The target was a type 1 fimbrial protein from Salmonella enterica, possibly a single domain of it, and the binder was a nanobody of 121 residues.

Target sequence: MMKKFVAGKGAAGLILAGLMVSSGAMAAAGDVVTGGSGTVKINVPLVTSTCTVTVPTEVNFGPINKNDLKPGDYLYKDFDITFSHCAGKTVQMATIDSAGGGRTNPDVLGNFNFPSDVSDSIKYFIQVNNPGGEITGGEVFFAGKTFNMSGQKPLIITPGDDDYKLSSTVTIRVTSREGLENVDSLSGSFTYNITYM

Starting nanobody: QVQLVESGGGSVQAGGSLRLSCAASGVTDSIYEMGWFRQAPGKQREFVAAINLKLGRKYYADSVKGRFTITRDNAKNTMYLQMDSLKPEDTAVYYCNADLDLGDFDFRSYWGQGTQVTVSS

The two are predicted to dock like this:
Amino acid sequence: MMKKFVAGKGAAGLILAGLMVSSGAMAAAGDVVTGGSGTVKINVPLVTSTCTVTVPTEVNFGPINKNDLKPGDYLYKDFDITFSHCAGKTVQMATIDSAGGGRTNPDVLGNFNFPSDVSDSIKYFIQVNNPGGEITGGEVFFAGKTFNMSGQKPLIITPGDDDYKLSSTVTIRVTSREGLENVDSLSGSFTYNITYM
Amino acid sequence: QVQLVESGGGSVQAGGSLRLSCAASGVTDSIYEMGWFRQAPGKQREFVAAINLKLGRKYYADSVKGRFTITRDNAKNTMYLQMDSLKPEDTAVYYCNADLDLGDFDFRSYWGQGTQVTVSS
Repeated sequence: MMKKFVAGKGAAGLILAGLMVSSGAMAAAGDVVTGGSGTVKINVPLVTSTCTVTVPTEVNFGPINKNDLKPGDYLYKDFDITFSHCAGKTVQMATIDSAGGGRTNPDVLGNFNFPSDVSDSIKYFIQVNNPGGEITGGEVFFAGKTFNMSGQKPLIITPGDDDYKLSSTVTIRVTSREGLENVDSLSGSFTYNITYM
Repeated sequence: QVQLVESGGGSVQAGGSLRLSCAASGVTDSIYEMGWFRQAPGKQREFVAAINLKLGRKYYADSVKGRFTITRDNAKNTMYLQMDSLKPEDTAVYYCNADLDLGDFDFRSYWGQGTQVTVSS
């Protein structure tokens, strides 16, 4: 009964009641409660997610005291290559050692910019830590899948999920400290090319 | 030179367990990594598990993670693969592998003869 509940027109006190009565301070039945009508927009932005790969630009071993290096040492660092929105897409990753130096044989070895290393005593190689069925190609050494550093035998990768991490390890093998006497740093690099198959 | 001899293969019902052994002899001090691979009929040889002796790390294929365990007895130069919760899909010839770094970046790979594992449904 709108008129009976509302004896006034000051509707502010009746917001909490939701409905009620006559003139003066009261709302009539069927009156819109203050703030009781409006529009709710429903927004559904639609986007196209693109298969994207993120490769670290560097792997840092941090400072190493060269007097603490021992012939026969292995040093390592993990790094990840991340694939977003690539589930079910097959890509190949070709890798090429960019630093000059001794020949790679097998083609898994990378070199440092170390001109005084006439004995080829310090090299790196890179392996996949968790080579499942989503990975083929590459070299079958050191736990299954190792990067070929000549641009041949690319890794073939078919991520199973939209968030996929290619967990990898760079290992440095040291066979001698010869030639390090006047060397302040070792640096190497490889280039990569990741393409759809 | 390294010689690898596998043992412990056999037949088991699904859900059962087997333990494979790989005994290494020869120039064993140069072993960088030992591992297990398997090959089912008509399929390519695939990685199963590995233990890196220089880095002290273990690796597993996703298909066996949580079910298989790789270990090594350094005193016996023997690697083991404990295979639990076996499935018919695990049926294959299992090969032991050793990758050596002979120094001066002379990398060599050695393989055993294989041992048959058969898992009945």

The site spanned β-strands bearing the target's Tyr74, Tyr76, Asp78, Phe125 and Arg173, and adjoining loops including Leu109 and Val140 to Gly144. Numbering is sequential along each chain rather than by an antibody scheme. All structures and binding outcomes were computed, not measured.

## Trial 1

The starting design, serving as the current lead, received D29F, L55F and D104G. Binder Asp29 had no stable contact, Leu55 lay against target Tyr76, and Asp104 grazed target Thr175. Predicted affinity worsened sharply. No reliable pose emerged, leaving the responsible replacement unidentified.

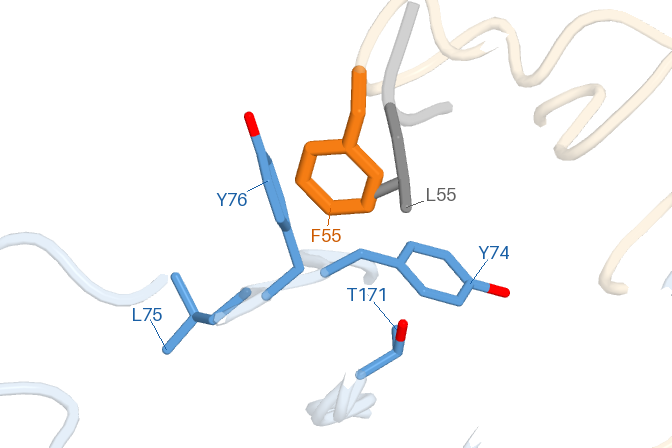
L55F is shown near target Tyr74, Tyr76 and Thr171, with the old side chain gray, the new one orange and target residues blue. These views use one predicted model apiece and draw its polar contacts as dashes; some don't hold up in repeat predictions, and the text doesn't count them.

## Trial 2

R57S and D101Q replaced two charged residues. Binder Arg57 had touched target Tyr76, formed a salt bridge with Asp78 and hydrogen-bonded to Thr169, while binder Asp101 bonded to target Tyr74 and paired with Arg173. Together they made for a much worse predicted binder. The complex could not be modelled confidently, plausibly because neutral side chains could sustain neither salt bridge.

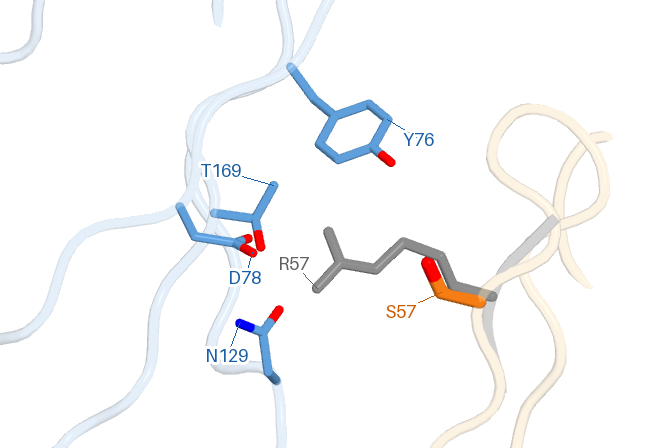
R57S is overlaid on the earlier design's pose, near target Tyr76, Asp78 and Thr169.

## Trial 3

This trial combined E33D, L55N and D99S. Binder Glu33 and Asp99 had both touched target Phe142, hydrogen-bonding to the backbone of Ala143 and Phe142 respectively, and Leu55 had met target Tyr76. Modelled engagement improved, and the variant became the current lead.

Asp33 kept its backbone bond, and Asn55 still met Tyr76. Ser99 lost its bond but touched both Phe141 and Phe142. Binder Tyr32 and Tyr59 gained hydrogen bonds to target Tyr76 and Gln127, respectively. Removing a charge beside two aromatic rings may have helped, although no replacement was tested alone.

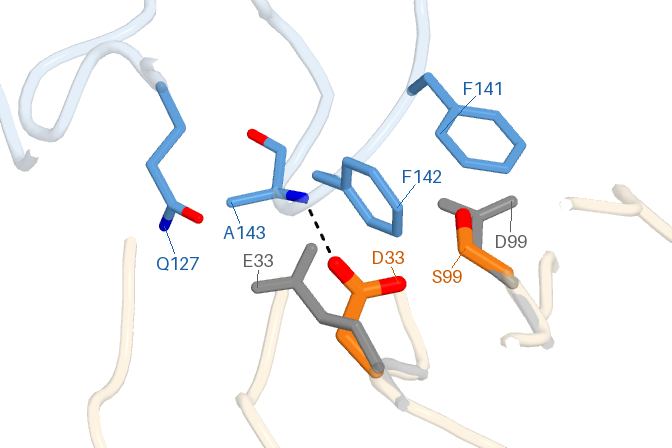
E33D and D99S are shown with target Gln127, Phe141, Phe142 and Ala143.

## Trial 4

Y32A, S99D and L100I followed. Binder Tyr32 had rested on target Tyr74, Phe125 and Phe142 and bonded to Tyr76. Ser99 had touched both loop phenylalanines, and Leu100 had brushed Phe141. The replacements rendered the binder far less sticky in the prediction, with no dependable pose. Losing a ring from this aromatic cluster was one possible cause.

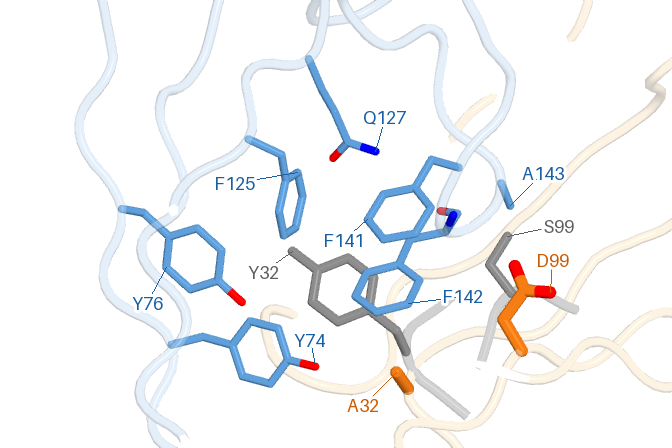
Y32A and S99D are shown with target Tyr74, Phe125, Phe141 and Phe142.

## Trial 5

D101T and R108K altered CDR3, where Asp101 engaged target Tyr74 and Arg173, and Arg108 skimmed target Phe141. The variant was predicted to be much the weaker binder. Its placement was uncertain, but threonine could not have supplied the charge that paired with Arg173.

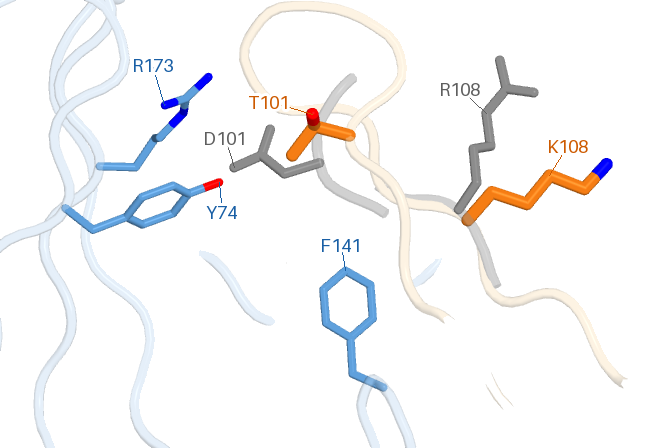
D101T and R108K are shown with target Tyr74, Phe141 and Arg173.

## Trial 6

The replacements were K54S, R57I and F105Y. Binder Lys54 had touched target Tyr74, Arg57 had engaged target Asp78 and Thr169, and Phe105 had nestled among target Leu109, Asp120 to Lys123, Arg173 and Thr175. The binder was expected to hold far more loosely and had no credible pose. The missing Arg57 charge or a hydroxyl crowding the Phe105 site could have contributed.

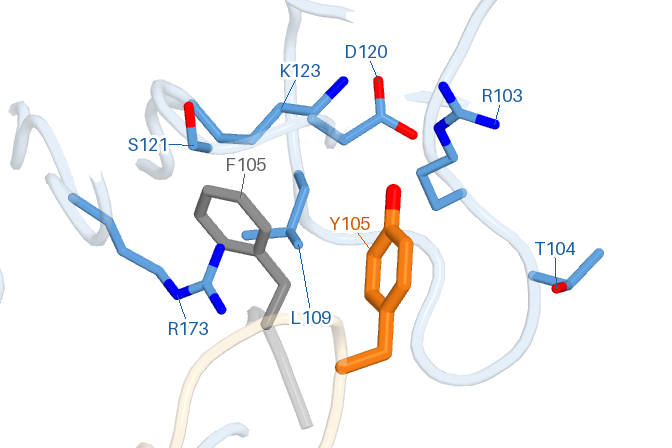
F105Y is shown with target Leu109, Asp120, Ser121, Lys123 and Arg173.

## Trial 7

D33M, N55E and S99I were introduced together. Binder Asp33 had bonded to the backbone of target Ala143, Asn55 had met Tyr76, and Ser99 had touched Phe141 and Phe142. Computed affinity fell steeply. No pose was trustworthy, though methionine would be a poor substitute for a carboxylate accepting a backbone hydrogen bond.

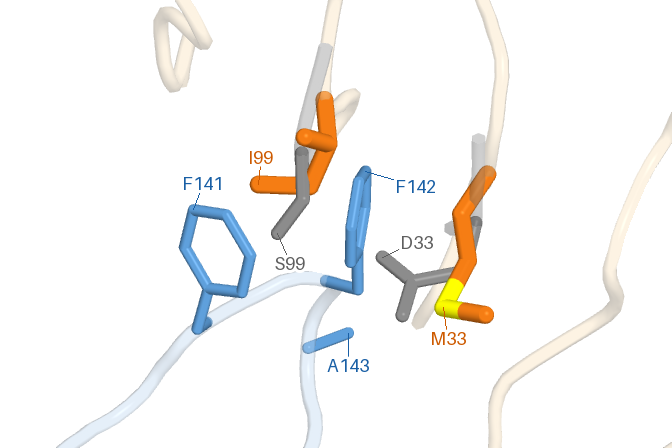
S99I and D33M are shown with target Phe141, Phe142 and Ala143.

## Trial 8

Y59R was paired with R108K. Binder Tyr59 had bonded to target Gln127 and touched Asn129 and Ala143, while Arg108 had grazed Phe141. The pair made for a far poorer predicted binder.

Arg59 bonded to the backbone of Phe142 and Ala143, but binder Asp33 lost its own bond to Ala143, and Lys108 made no stable contact. The arginine may have displaced existing interactions as it added its own.

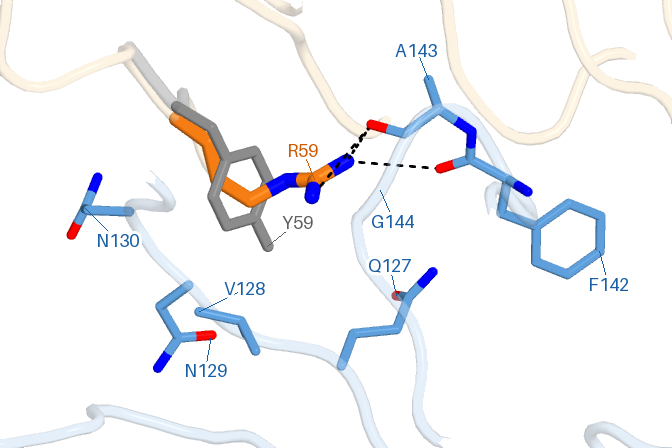
Y59R is shown with target Gln127, Asn129, Phe142 and Ala143.

## Trial 9

N52G, Y59M and F107Y were tested next. Binder Asn52 had brushed target Tyr76, Tyr59 had bonded to Gln127, and Phe107 had lain against target Val108, Leu109, Phe141 and Phe142. Predicted engagement was greatly reduced, and no convincing complex emerged. Loss of the Tyr59 hydroxyl or a more flexible CDR2 might have been responsible.

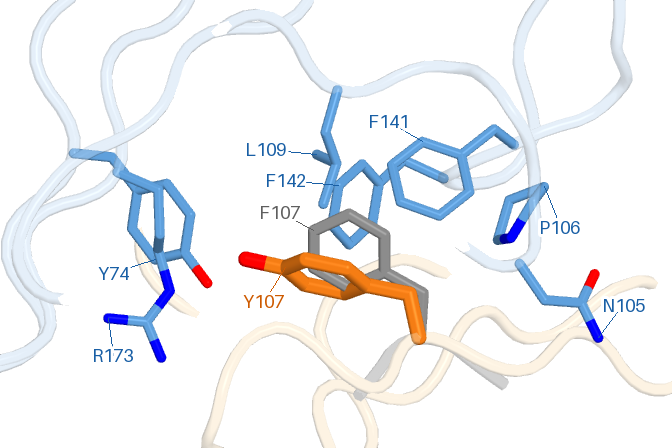
F107Y is shown with target Tyr74, Leu109, Phe141, Phe142 and Arg173.

## Trial 10

R57N, D101W and D104L replaced the binder's partners for target Asp78 and Arg173, along with a marginal contact to Thr175. The modelled binder became much less sticky and had no reliable placement. As in trial 2, both salt bridges were forfeited, a likely cause.

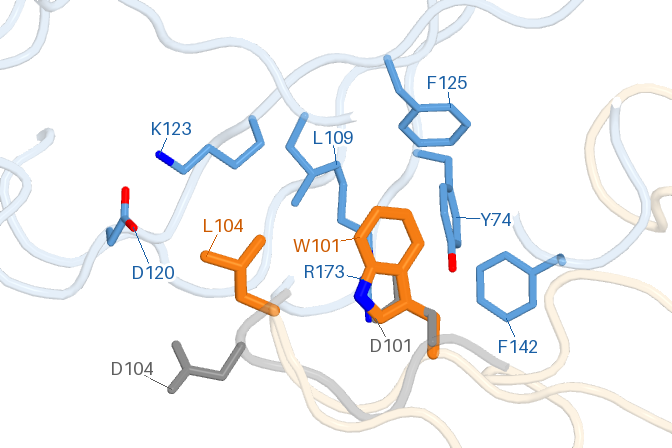
D101W and D104L are shown with target Tyr74, Lys123, Phe125 and Arg173.

## Trial 11

This variant carried Y32F, D33S and G103A. Binder Tyr32 and Asp33 had bonded to target Tyr76 and Ala143, respectively, and Gly103 had grazed Arg173. It was predicted to be a far weaker binder, with its pose unresolved. Disturbing both CDR1 hydrogen bonds, or restricting the CDR3 backbone, may have mattered.

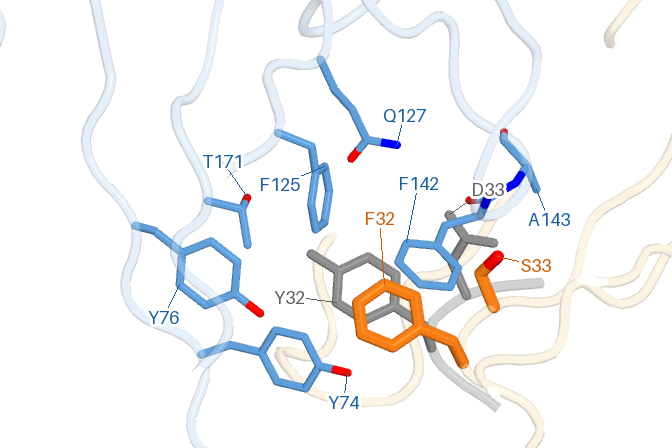
Y32F and D33S are shown with target Tyr74, Tyr76, Phe142 and Ala143.

## Trial 12

N55S and R108V changed binder residues that lay against target Tyr76 and skimmed Phe141, respectively. The binder was predicted to hold much more loosely.

Ser55 still met Tyr76, Val108 made no stable contact, and binder Tyr59 lost its links to target Gln127 and Ala143. These modest shifts did not readily explain so large a decline.

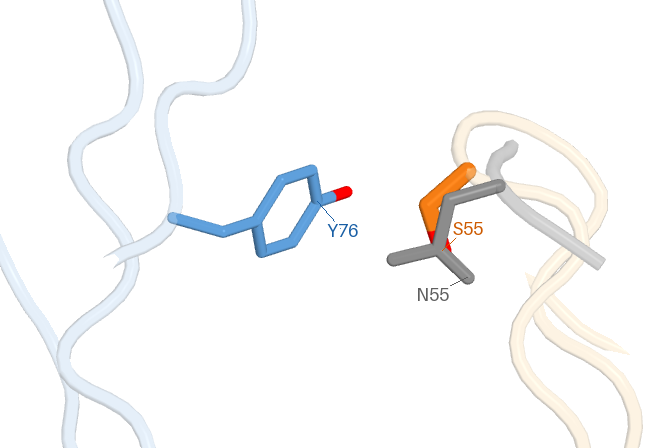
N55S is shown with target Tyr76.

## Trial 13

The replacements were K54L, D101E and G103D. Binder Lys54 had touched target Tyr74, Asp101 had engaged Tyr74 and Arg173, and Gly103 had brushed Arg173. Predicted affinity dropped markedly.

Glu101 retained both interactions, Leu54 added a backbone bond to Tyr76, and Asp103 made no lasting contact. However, binder Tyr32 lost target Tyr76 and Phe125. Keeping the charge was insufficient here, perhaps because neighboring residues shifted.

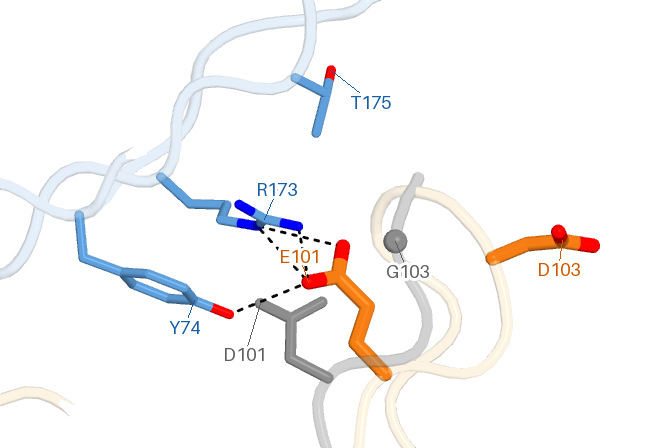
D101E and G103D are shown with target Tyr74, Arg173 and Thr175.

## Trial 14

D104S and S109Q altered CDR3 residues that grazed target Thr175 and rested on Phe141, respectively. They made for a better predicted binder, which became the current lead.

Ser104 remained peripheral, while Gln109 kept the Phe141 contact and hydrogen-bonded to the backbone of target Val140. Glutamine's longer reach offered a plausible explanation, although removal of the Asp104 charge could also have contributed.

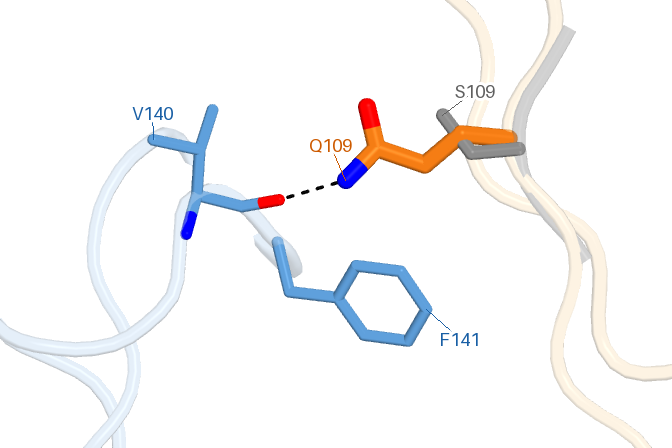
S109Q is shown with target Val140 and Phe141.

## Trial 15

R57K, Y59A and F107V replaced the binder's partners for target Asp78, Gln127 and the hydrophobic patch around Leu109 and Phe142. Modelled engagement was sharply reduced.

Lys57 kept the salt bridge, but Ala59 lost the Gln127 bond and Val107 no longer reached target Val108 or Leu109. Binder Phe37 and Phe47 also lost contacts. Removing two rings probably left the interface underfilled.

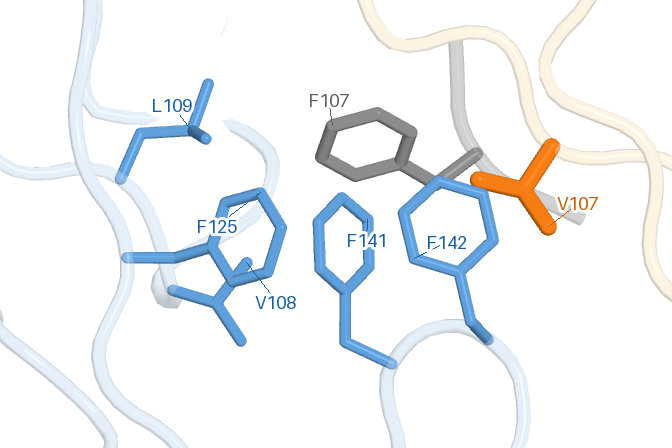
F107V is shown with target Val108, Leu109, Phe141 and Phe142.

## Trial 16

Y32F, K54S and Y59F were combined. Binder Tyr32 and Tyr59 had hydrogen-bonded to target Tyr76 and Gln127, respectively, and Lys54 had touched Tyr74. The predicted binder became far less sticky.

Phe32 preserved its aromatic contacts, but both hydroxyl bonds disappeared, and Ser54 and Phe59 only skimmed the target. The lost bonds and looser packing probably shared responsibility.

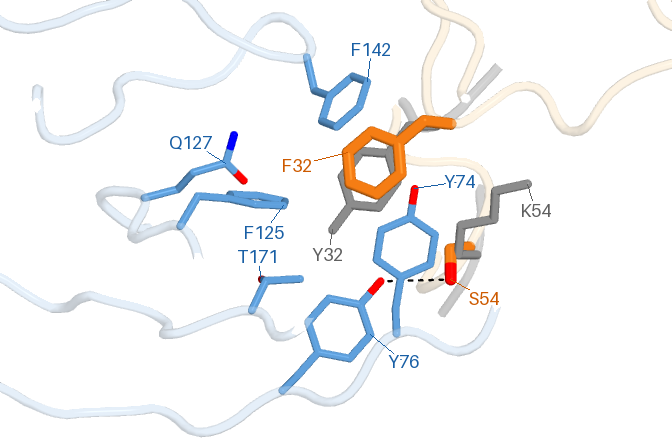
Y32F and K54S are shown with target Tyr74, Tyr76, Phe125 and Phe142.

## Trial 17

S104D, F107W and R108E changed CDR3. Binder Ser104 and Arg108 had brushed target Thr175 and Phe141, while Phe107 had covered Val108, Leu109, Phe141 and Phe142. The variant was computed to be much weaker.

Trp107 bonded to target Tyr74 and reached Phe125 and Arg173. Asp104 stayed peripheral, Glu108 made no stable contact, and binder Tyr59 and Gln109 lost their hydrogen bonds. The added negative charge may have outweighed the larger ring's contacts.

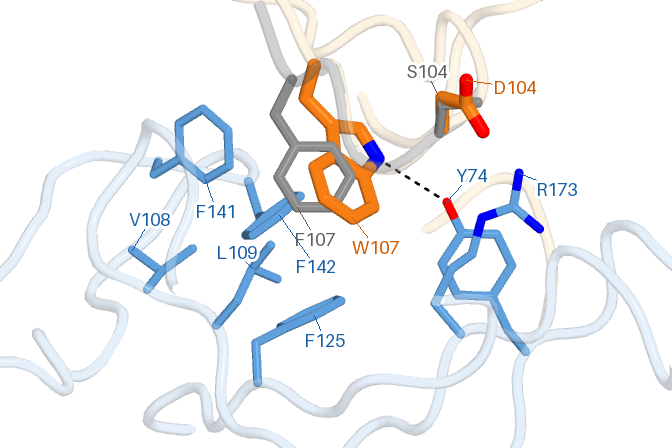
F107W and S104D are shown with target Tyr74, Phe125, Phe142 and Arg173.

## Trial 18

N55L, S99I and F107W were introduced together. Binder Asn55 had touched target Tyr76, Ser99 had met Phe142, and Phe107 had occupied the hydrophobic patch. The binder was predicted to hold more tightly and became the current lead.

Leu55 spanned target Tyr74 and Tyr76, Ile99 met both Phe141 and Phe142, and Trp107 again bonded to Tyr74 and reached Phe125 and Arg173. Fuller nonpolar packing probably compensated for binder Tyr32 losing its bond to Tyr76. S99I and F107W had each appeared in a much weaker predicted variant, suggesting that the accompanying replacements mattered.

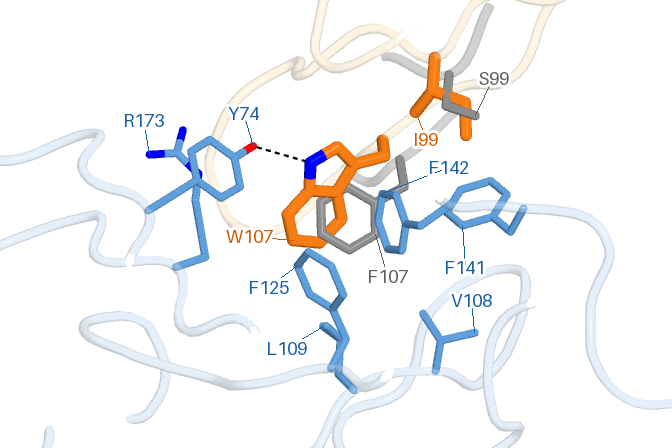
F107W and S99I are shown with target Tyr74, Leu109, Phe125, Phe141 and Phe142.

## Final design and target preferences

The trial 18 variant was the best overall, with a confidently modelled interface and far better predicted binding than the start. It carried E33D, D99I, D104S, F107W and S109Q, with position 55 restored to leucine.

Final sequence: QVQLVESGGGSVQAGGSLRLSCAASGVTDSIYDMGWFRQAPGKQREFVAAINLKLGRKYYADSVKGRFTITRDNAKNTMYLQMDSLKPEDTAVYYCNAILDLGSFDWRQYWGQGTQVTVSS

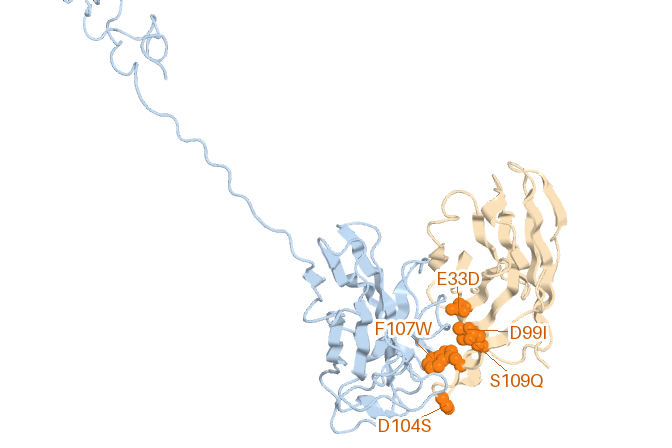
The final complex is shown with the target pale blue, the binder pale orange and side chains differing from the start as orange spheres.

Because replacements always came in groups, preferences at single positions remained inferences. The predictions favored covering the target's aromatic surface with binder Tyr32, Leu55, Ile99 and Trp107, with Phe105 lodged near target Leu109 and Lys123 and framework Phe37 and Phe47 against the loops. They also favored Arg57 opposite target Asp78 and Asp101 opposite target Arg173. Hydrogen bonds from Asp33 to the Ala143 backbone, Tyr59 to Gln127 and Gln109 to the Val140 backbone completed the pattern.

The predictions argued against neutralizing either salt bridge, removing the rings at binder positions 32, 59 or 107, or adding acidic residues to CDR3. Even conservative replacements at 57 and 101 occurred only in much weaker predicted binders, as did every replacement of Lys54 or the peripheral Arg108.